Side-chain substitutions in a minibinder against a PadR family regulator

The target was a PadR family transcriptional regulator from Parvimonas.

Target sequence: MFSIQGEILDFCVLAIVNRSDTYGYEITQKLMATIEISESTLYPVLRRLLKNGLLDSYDVAFDGRNRRYYRITGAGRDVLNFNKEKWNIYVKQVNQIVGGNDD

Starting binder sequence: SMTREELEAEKEIKENQAFSYLRQALATGKEIEEKEGELSEAEKRALEDRVNANGVKADDLFRAVSRLEELIAQL

Backbone model:
Amino acid sequence: MFSIQGEILDFCVLAIVNRSDTYGYEITQKLMATIEISESTLYPVLRRLLKNGLLDSYDVAFDGRNRRYYRITGAGRDVLNFNKEKWNIYVKQVNQIVGGNDD
Amino acid sequence: SMTREELEAEKEIKENQAFSYLRQALATGKEIEEKEGELSEAEKRALEDRVNANGVKADDLFRAVSRLEELIAQL
């Protein structure tokens, strides 16, 4: 059974946040709807992406508290676009080995 | 002033609390999805309010964790 590695998970989170600024609950919900991960997986990813400057965050007032939103940076978009290209190449290569490309 | 060990312990406690709130928010969100069409508007609003409340509690705790990580890095 395949498991999602940290770099691939970073890539998925960047893609989610690139579509719109969002917050931790929503990122977790979107990930868990698609891939099998625990909710405890997300915080290390967000921390790593913030530390590396690929995301930043800001607070928005919500019901007397602050909801933390994450936003992709220019560097984050560059990494995302580079990883999309490399992913497409990788998938094509794997499919040539394990899947038919004609019927 | 706190030692590295005390800061690490506090960080772990707050992380676990944050994950607990996030887990509760996700479970409540799943309940809303599973009961779509069966909930009154008032019931749906109440569940949505719980999701949001737990989510922001998790956010508060993750902010505290980030602050603790900064303090630890300064040691």

Every structure and every effect on binding described here was a computer prediction, with nothing measured.

The first trial made the binder substitution A58F, which underperformed the starting baseline in silico. A58, on the binder's second helix, had no steady contact with the target, and the phenylalanine variant could not be placed with confidence. The contacts therefore offered no explanation, and the baseline was unchanged.

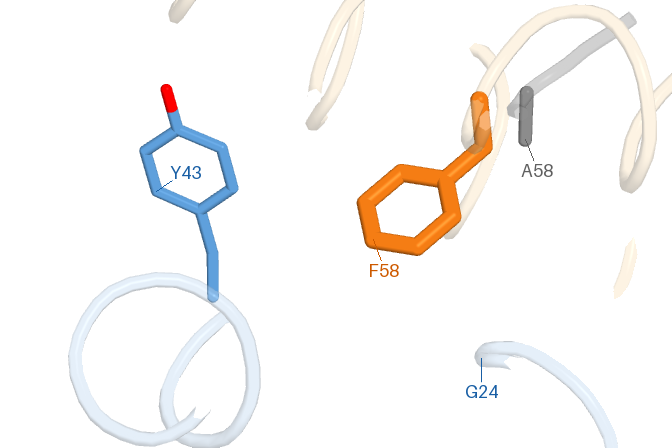
A58F beside target G24 and Y43, with the old side chain in gray, the new one in orange and target residues in blue. Dashes in these pictures mark polar contacts in a single prediction; the text goes by what most predictions agree on, which may be fewer bonds.

R23N, on the first helix, underperformed by a wide margin. The arginine had rested against target E39 and formed a salt bridge with it, whereas the variant gave no reliable binding geometry. Asparagine is shorter and neutral, so it probably lacked both the reach and the charge to engage that glutamate.

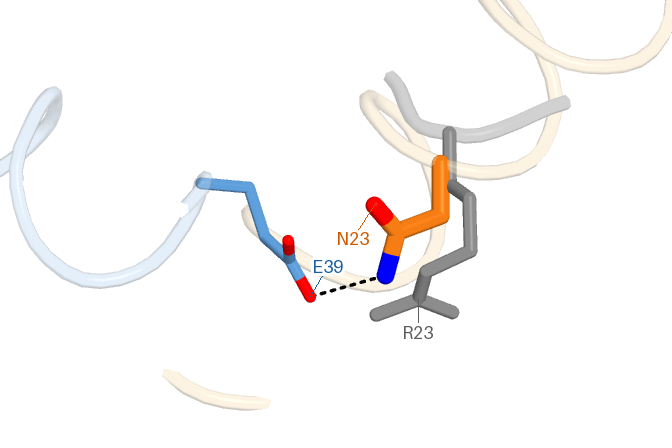
R23N beside target E39.

With L26F, the design again greatly underperformed. Binder L26, one helical turn beyond R23, had nestled against target Y25, T28 and Q29. The modelled complex became uncertain with phenylalanine, suggesting that a larger, flat ring fitted this patch less well than branched leucine.

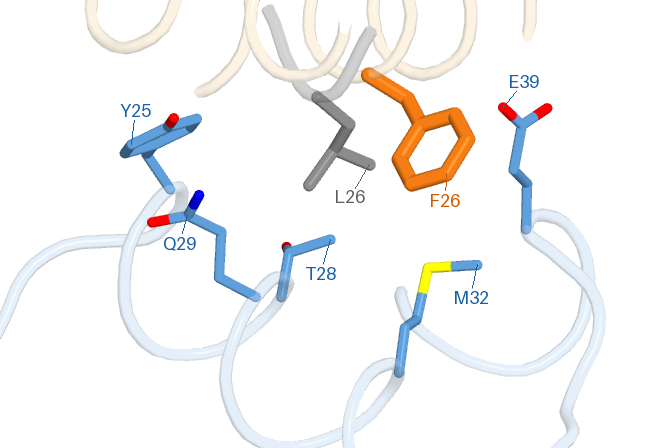
L26F among target Y25, T28, Q29, M32 and E39.

The fourth trial, F62D on the binder's second helix, outperformed the baseline in silico. The phenylalanine had simply leaned on target Y43. Aspartate kept that contact, formed salt bridges with target R47 and R68, and made a hydrogen bond to target Y70 as well as a backbone hydrogen bond with R68. A carboxylate apparently suited these arginines and tyrosines better than a nonpolar ring did.

The first helix adjusted too. Binder E15 and A18 came against target Y43, and E15 also reached target P44, while binder F19 and L22 lost contact with target S40 and E39, respectively. An unfavorable approach between binder R63 and target R68, both positively charged, disappeared. F62D was carried forward.

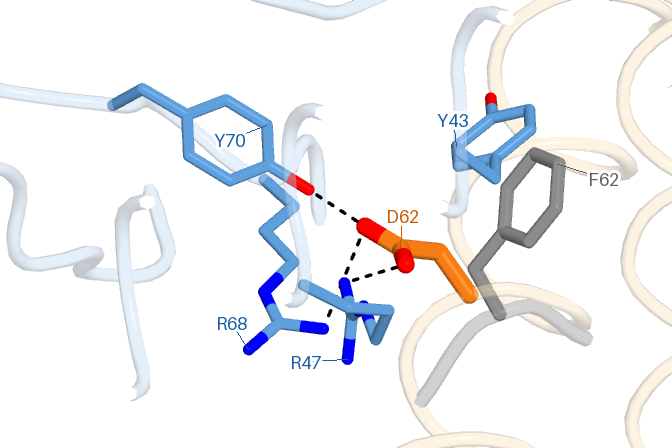
F62D with target Y43, R47, R68 and Y70.

Against this new baseline, binder D59W underperformed severely. The aspartate, on the second helix, had lain along target R67 and R68 and accepted a hydrogen bond from the R68 backbone. No dependable arrangement emerged with tryptophan, plausibly because its bulky, uncharged side chain could neither accept that bond nor complement the arginines.

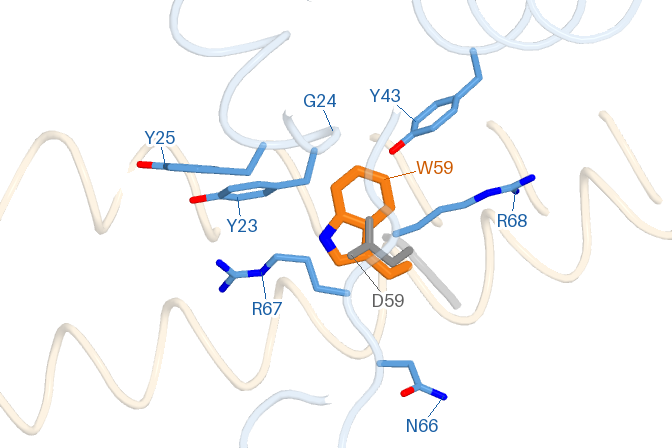
D59W laid onto the earlier design's pose, with target residues including N66, R67 and R68.

L26S also underperformed by a large margin. In place of leucine's contacts with target Y25, T28 and Q29, the prediction gave no trustworthy interface. Serine was probably too small and polar to cover the patch. Taken with L26F, this suggested a preference for a medium-sized aliphatic side chain.

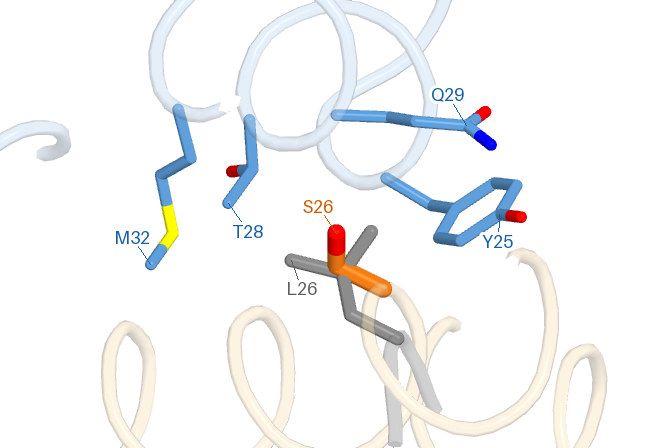
L26S beside target Y25, T28, Q29 and M32.

The seventh trial introduced D59Q into the binder, and it heavily underperformed in silico. How this variant sat on the target was unclear. Glutamine can accept hydrogen bonds, but it is longer than aspartate and has no charge, so it may have been a poor match for the backbone of target R68 and the positive surface around it.

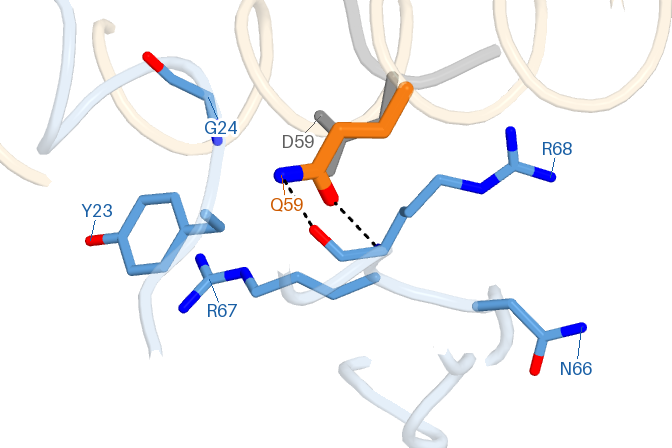
D59Q near target Y23, G24, N66, R67 and R68.

R23P underperformed the baseline just as clearly, again by a wide margin. It removed the arginine that paired with target E39 and left the binder without a well-defined placement. Proline can also disrupt a helix, although the result for R23N suggested that losing the arginine was damaging enough.

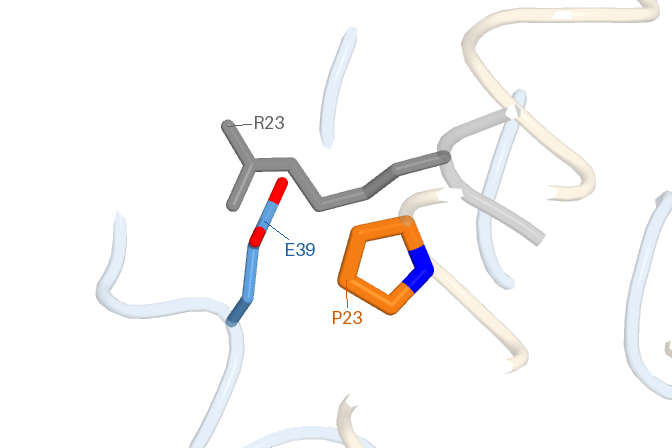
R23P beside target E39.

F19V, on the first helix, outperformed the baseline in silico. In the design carrying F62D, binder F19 had contacted target T28, I37, S38, E39 and L42. Valine instead sat against target E39, S40 and Y43. On the second helix, binder D59 gained a salt bridge with target R67, and binder D62 gained a hydrogen bond to target Y43 and close contact with R47. Meanwhile, binder E15 left target P44, and binder L22 left target G24 and Y43. The smaller side chain may have let the binder settle in a way that better served its aspartates. F19V joined F62D in the baseline.

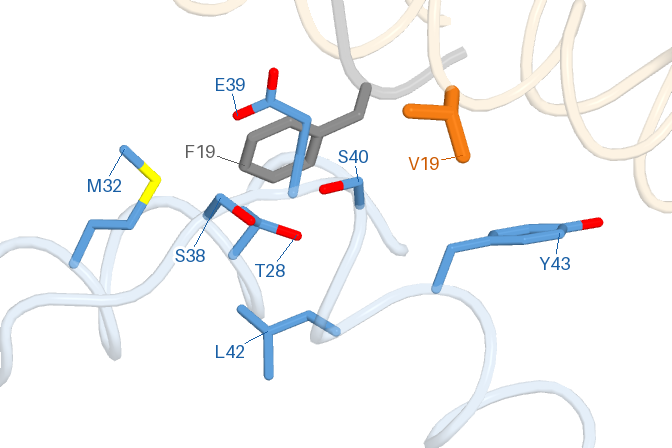
F19V with target residues including T28, E39, S40, L42 and Y43.

The tenth trial, E38Q, came out about level with the baseline. Binder position 38 lay in a loop, where neither glutamate nor glutamine made lasting contact with the target. Its charge seemed to matter little, and the substitution was not kept.

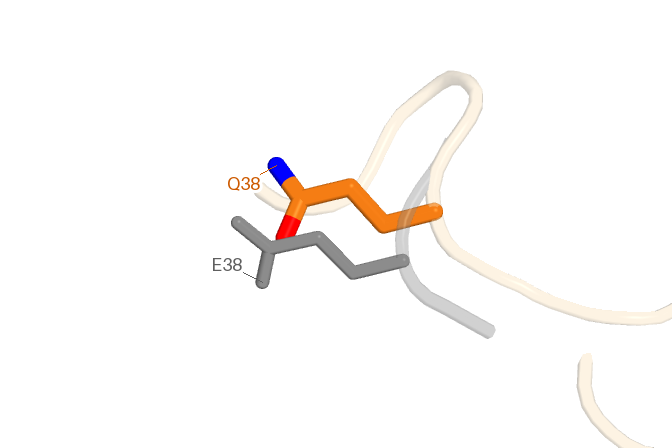
E38Q, with no target residue close enough to be drawn.

With D59N, the binder greatly underperformed in silico. Asparagine still lay against target R67 and R68, but it lost the salt bridge with R67 and the hydrogen bond to the R68 backbone. Backbone hydrogen bonds between binder D62 and target R47, and between binder R63 and target N66, also disappeared. A new hydrogen bond from binder N52 to target R67 evidently did not compensate. Because asparagine closely matches aspartate in size and shape, this was the clearest sign that the position needed a negative charge, which tryptophan and glutamine had also lacked.

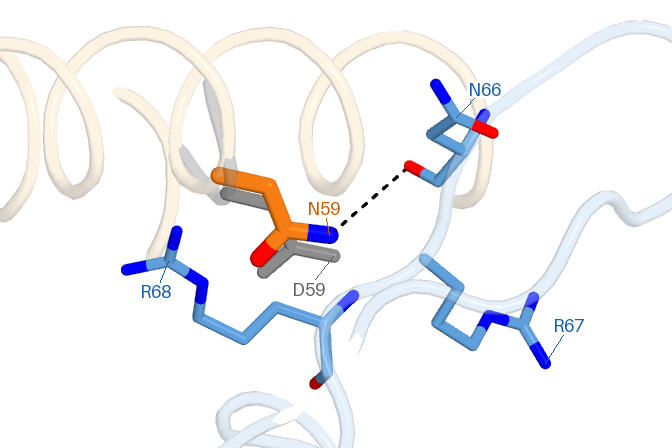
D59N beside target N66, R67 and R68.

A58F was then tried on the baseline containing F19V and F62D, and outperformed it in silico. Where alanine had made no consistent contact, the new ring met target Y43, while binder D62 gave up some packing against target R47. The same substitution had underperformed in the starting design. The two intervening changes may have positioned the helix so that the ring could reach the tyrosine, though their separate parts in this were not tested. A58F was carried forward.

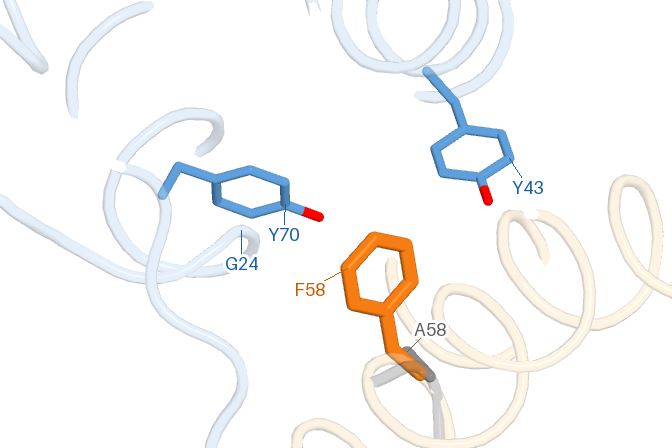
A58F beside target G24, Y43 and Y70.

G55I, on the second helix, underperformed the updated baseline by a large margin. Glycine had only grazed target R67. Isoleucine pressed against target G24, R68 and Y70, and the binder shifted. Binder R45 and E48 formed salt bridges with target D63 and R67, respectively, but R45 also approached the like charge of target R65. Binder L22 and A25 came away from target Y25, and L22 from T28 as well. There was probably too little room for a bulky side chain without displacing the first helix.

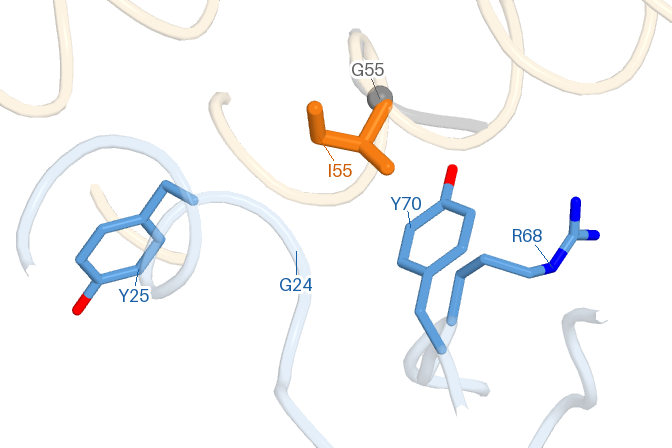
G55I with target G24, Y25, R68 and Y70, the old binder laid onto the new pose.

The fourteenth trial, L22Y on the first helix, underperformed sharply. Leucine had spanned target Y25, T28 and E39. Tyrosine kept T28 and E39 and added a hydrogen bond to the E39 backbone, but lost Y25. Its binder neighbors were affected too, with V19 leaving target E39 and L26 leaving target Q29. The added bond apparently could not repay the disturbed packing along the helix.

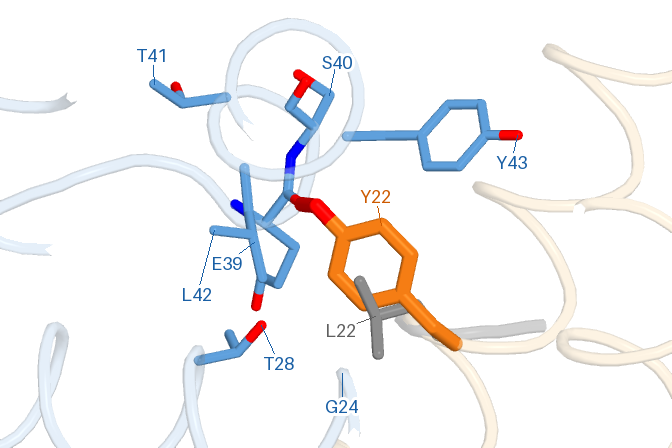
L22Y with target residues including G24, T28, E39 and Y43.

D49E roughly matched the baseline in silico. The aspartate, on the binder's second helix, had only brushed target R65, and glutamate made no persistent contact. This conservative change at the rim of the interface seemed to have little to disturb, and it was not retained.

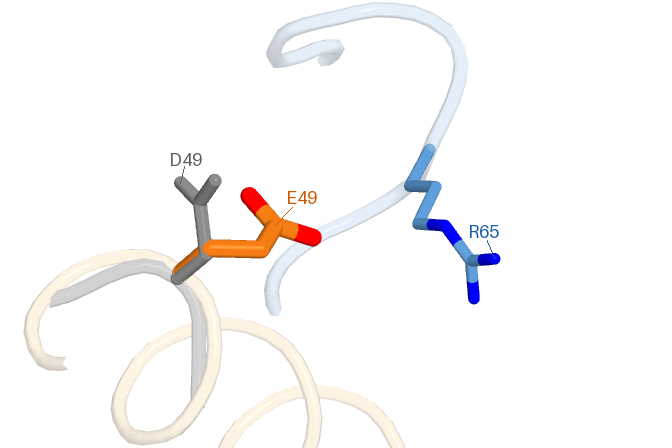
D49E near target R65.

For N52D, the outcome was likewise on a par with the baseline. Binder N52, on the second helix, had been in marginal contact with target R65 and R67, and aspartate formed a salt bridge with R67. The contacts did not explain why this brought no benefit, although that arginine already had a partner in binder D59. The baseline kept N52.

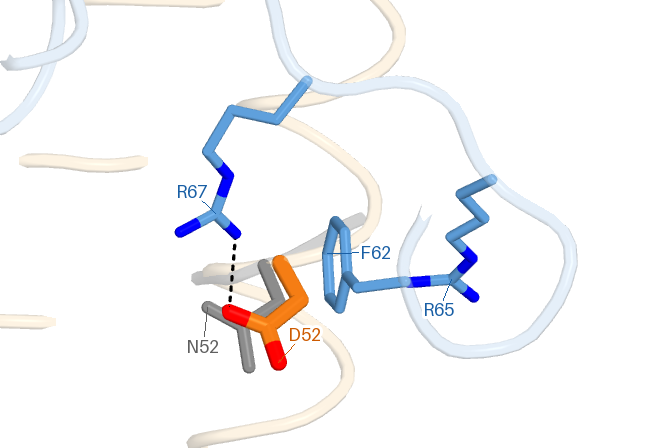
N52D beside target F62, R65 and R67.

Binder D62H severely underperformed in silico. The aspartate had formed salt bridges with target R47 and R68 and hydrogen bonds with target Y43 and Y70, while histidine yielded no convincing model of the complex. Like the original phenylalanine, histidine offers a ring and no negative charge, which supported the inference that this site favored a compact carboxylate.

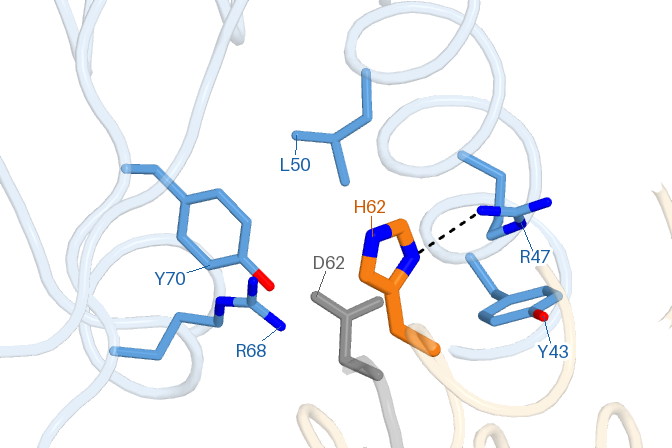
D62H among target Y43, R47, L50, R68 and Y70.

G55W underperformed the baseline. In place of glycine's slight contact with target R67, tryptophan lay against target G24, T28, L46 and Y70, and the binder moved. Binder L22 left target Y25 for L42, Y43 and L46, while binder E15 lost target Y43 and binder V19 lost target S40. As with isoleucine, added bulk seemed to push the binder out of its preferred position. The contacts did not show why the larger tryptophan cost less.

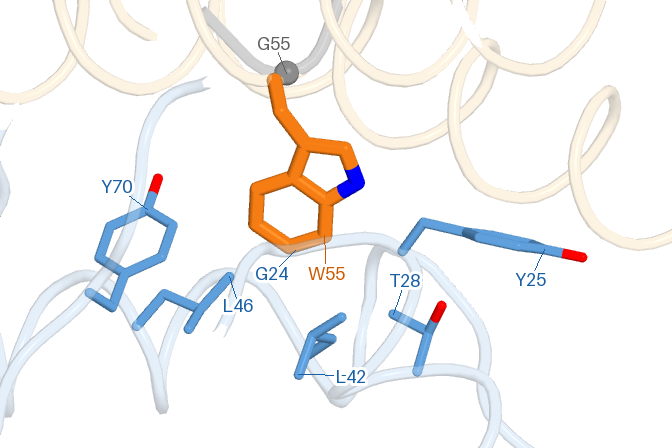
G55W with target G24, Y25, T28, L42, L46 and Y70, the old binder laid onto the new pose.

The best design in the series carried F19V, A58F and F62D. It far outperformed the starting design in silico, and its interface was predicted with confidence.

Final binder sequence: SMTREELEAEKEIKENQAVSYLRQALATGKEIEEKEGELSEAEKRALEDRVNANGVKFDDLDRAVSRLEELIAQL

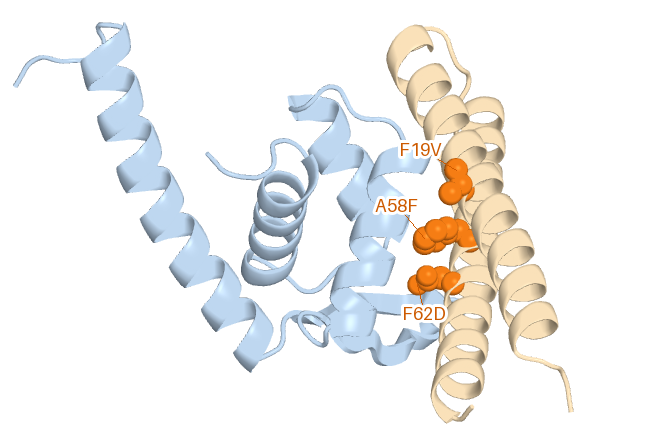
The whole final complex, with the target in pale blue, the binder in pale orange and the side chains that differ from the start as orange spheres.

The predictions favored a binder whose second helix presented short, negatively charged side chains to the target's arginines. Binder D59 engaged target R67 and the R68 backbone, and binder D62 linked target R47 and R68 with Y43 and Y70. With V19 and D62 present, an aromatic ring at binder position 58 was favored against target Y43. In the model, binder R63 also paired with target D59, and binder S66 and E69 made polar contacts with target R47, but those positions were never varied.

On the first helix, the predictions favored aliphatic side chains of modest size: valine at 19 against target E39, S40 and Y43, and leucines at 22 and 26 against target Y25 and T28. Beside them, arginine at 23 supplied a positive partner for target E39. The substitutions tried at binder positions 38, 49 and 52 made little difference. The changes to avoid, by these predictions, were loss of charge at binder positions 23, 59 or 62, aromatic rings at 19, 22 or 26, a small polar residue at 26, and bulk in place of glycine at 55.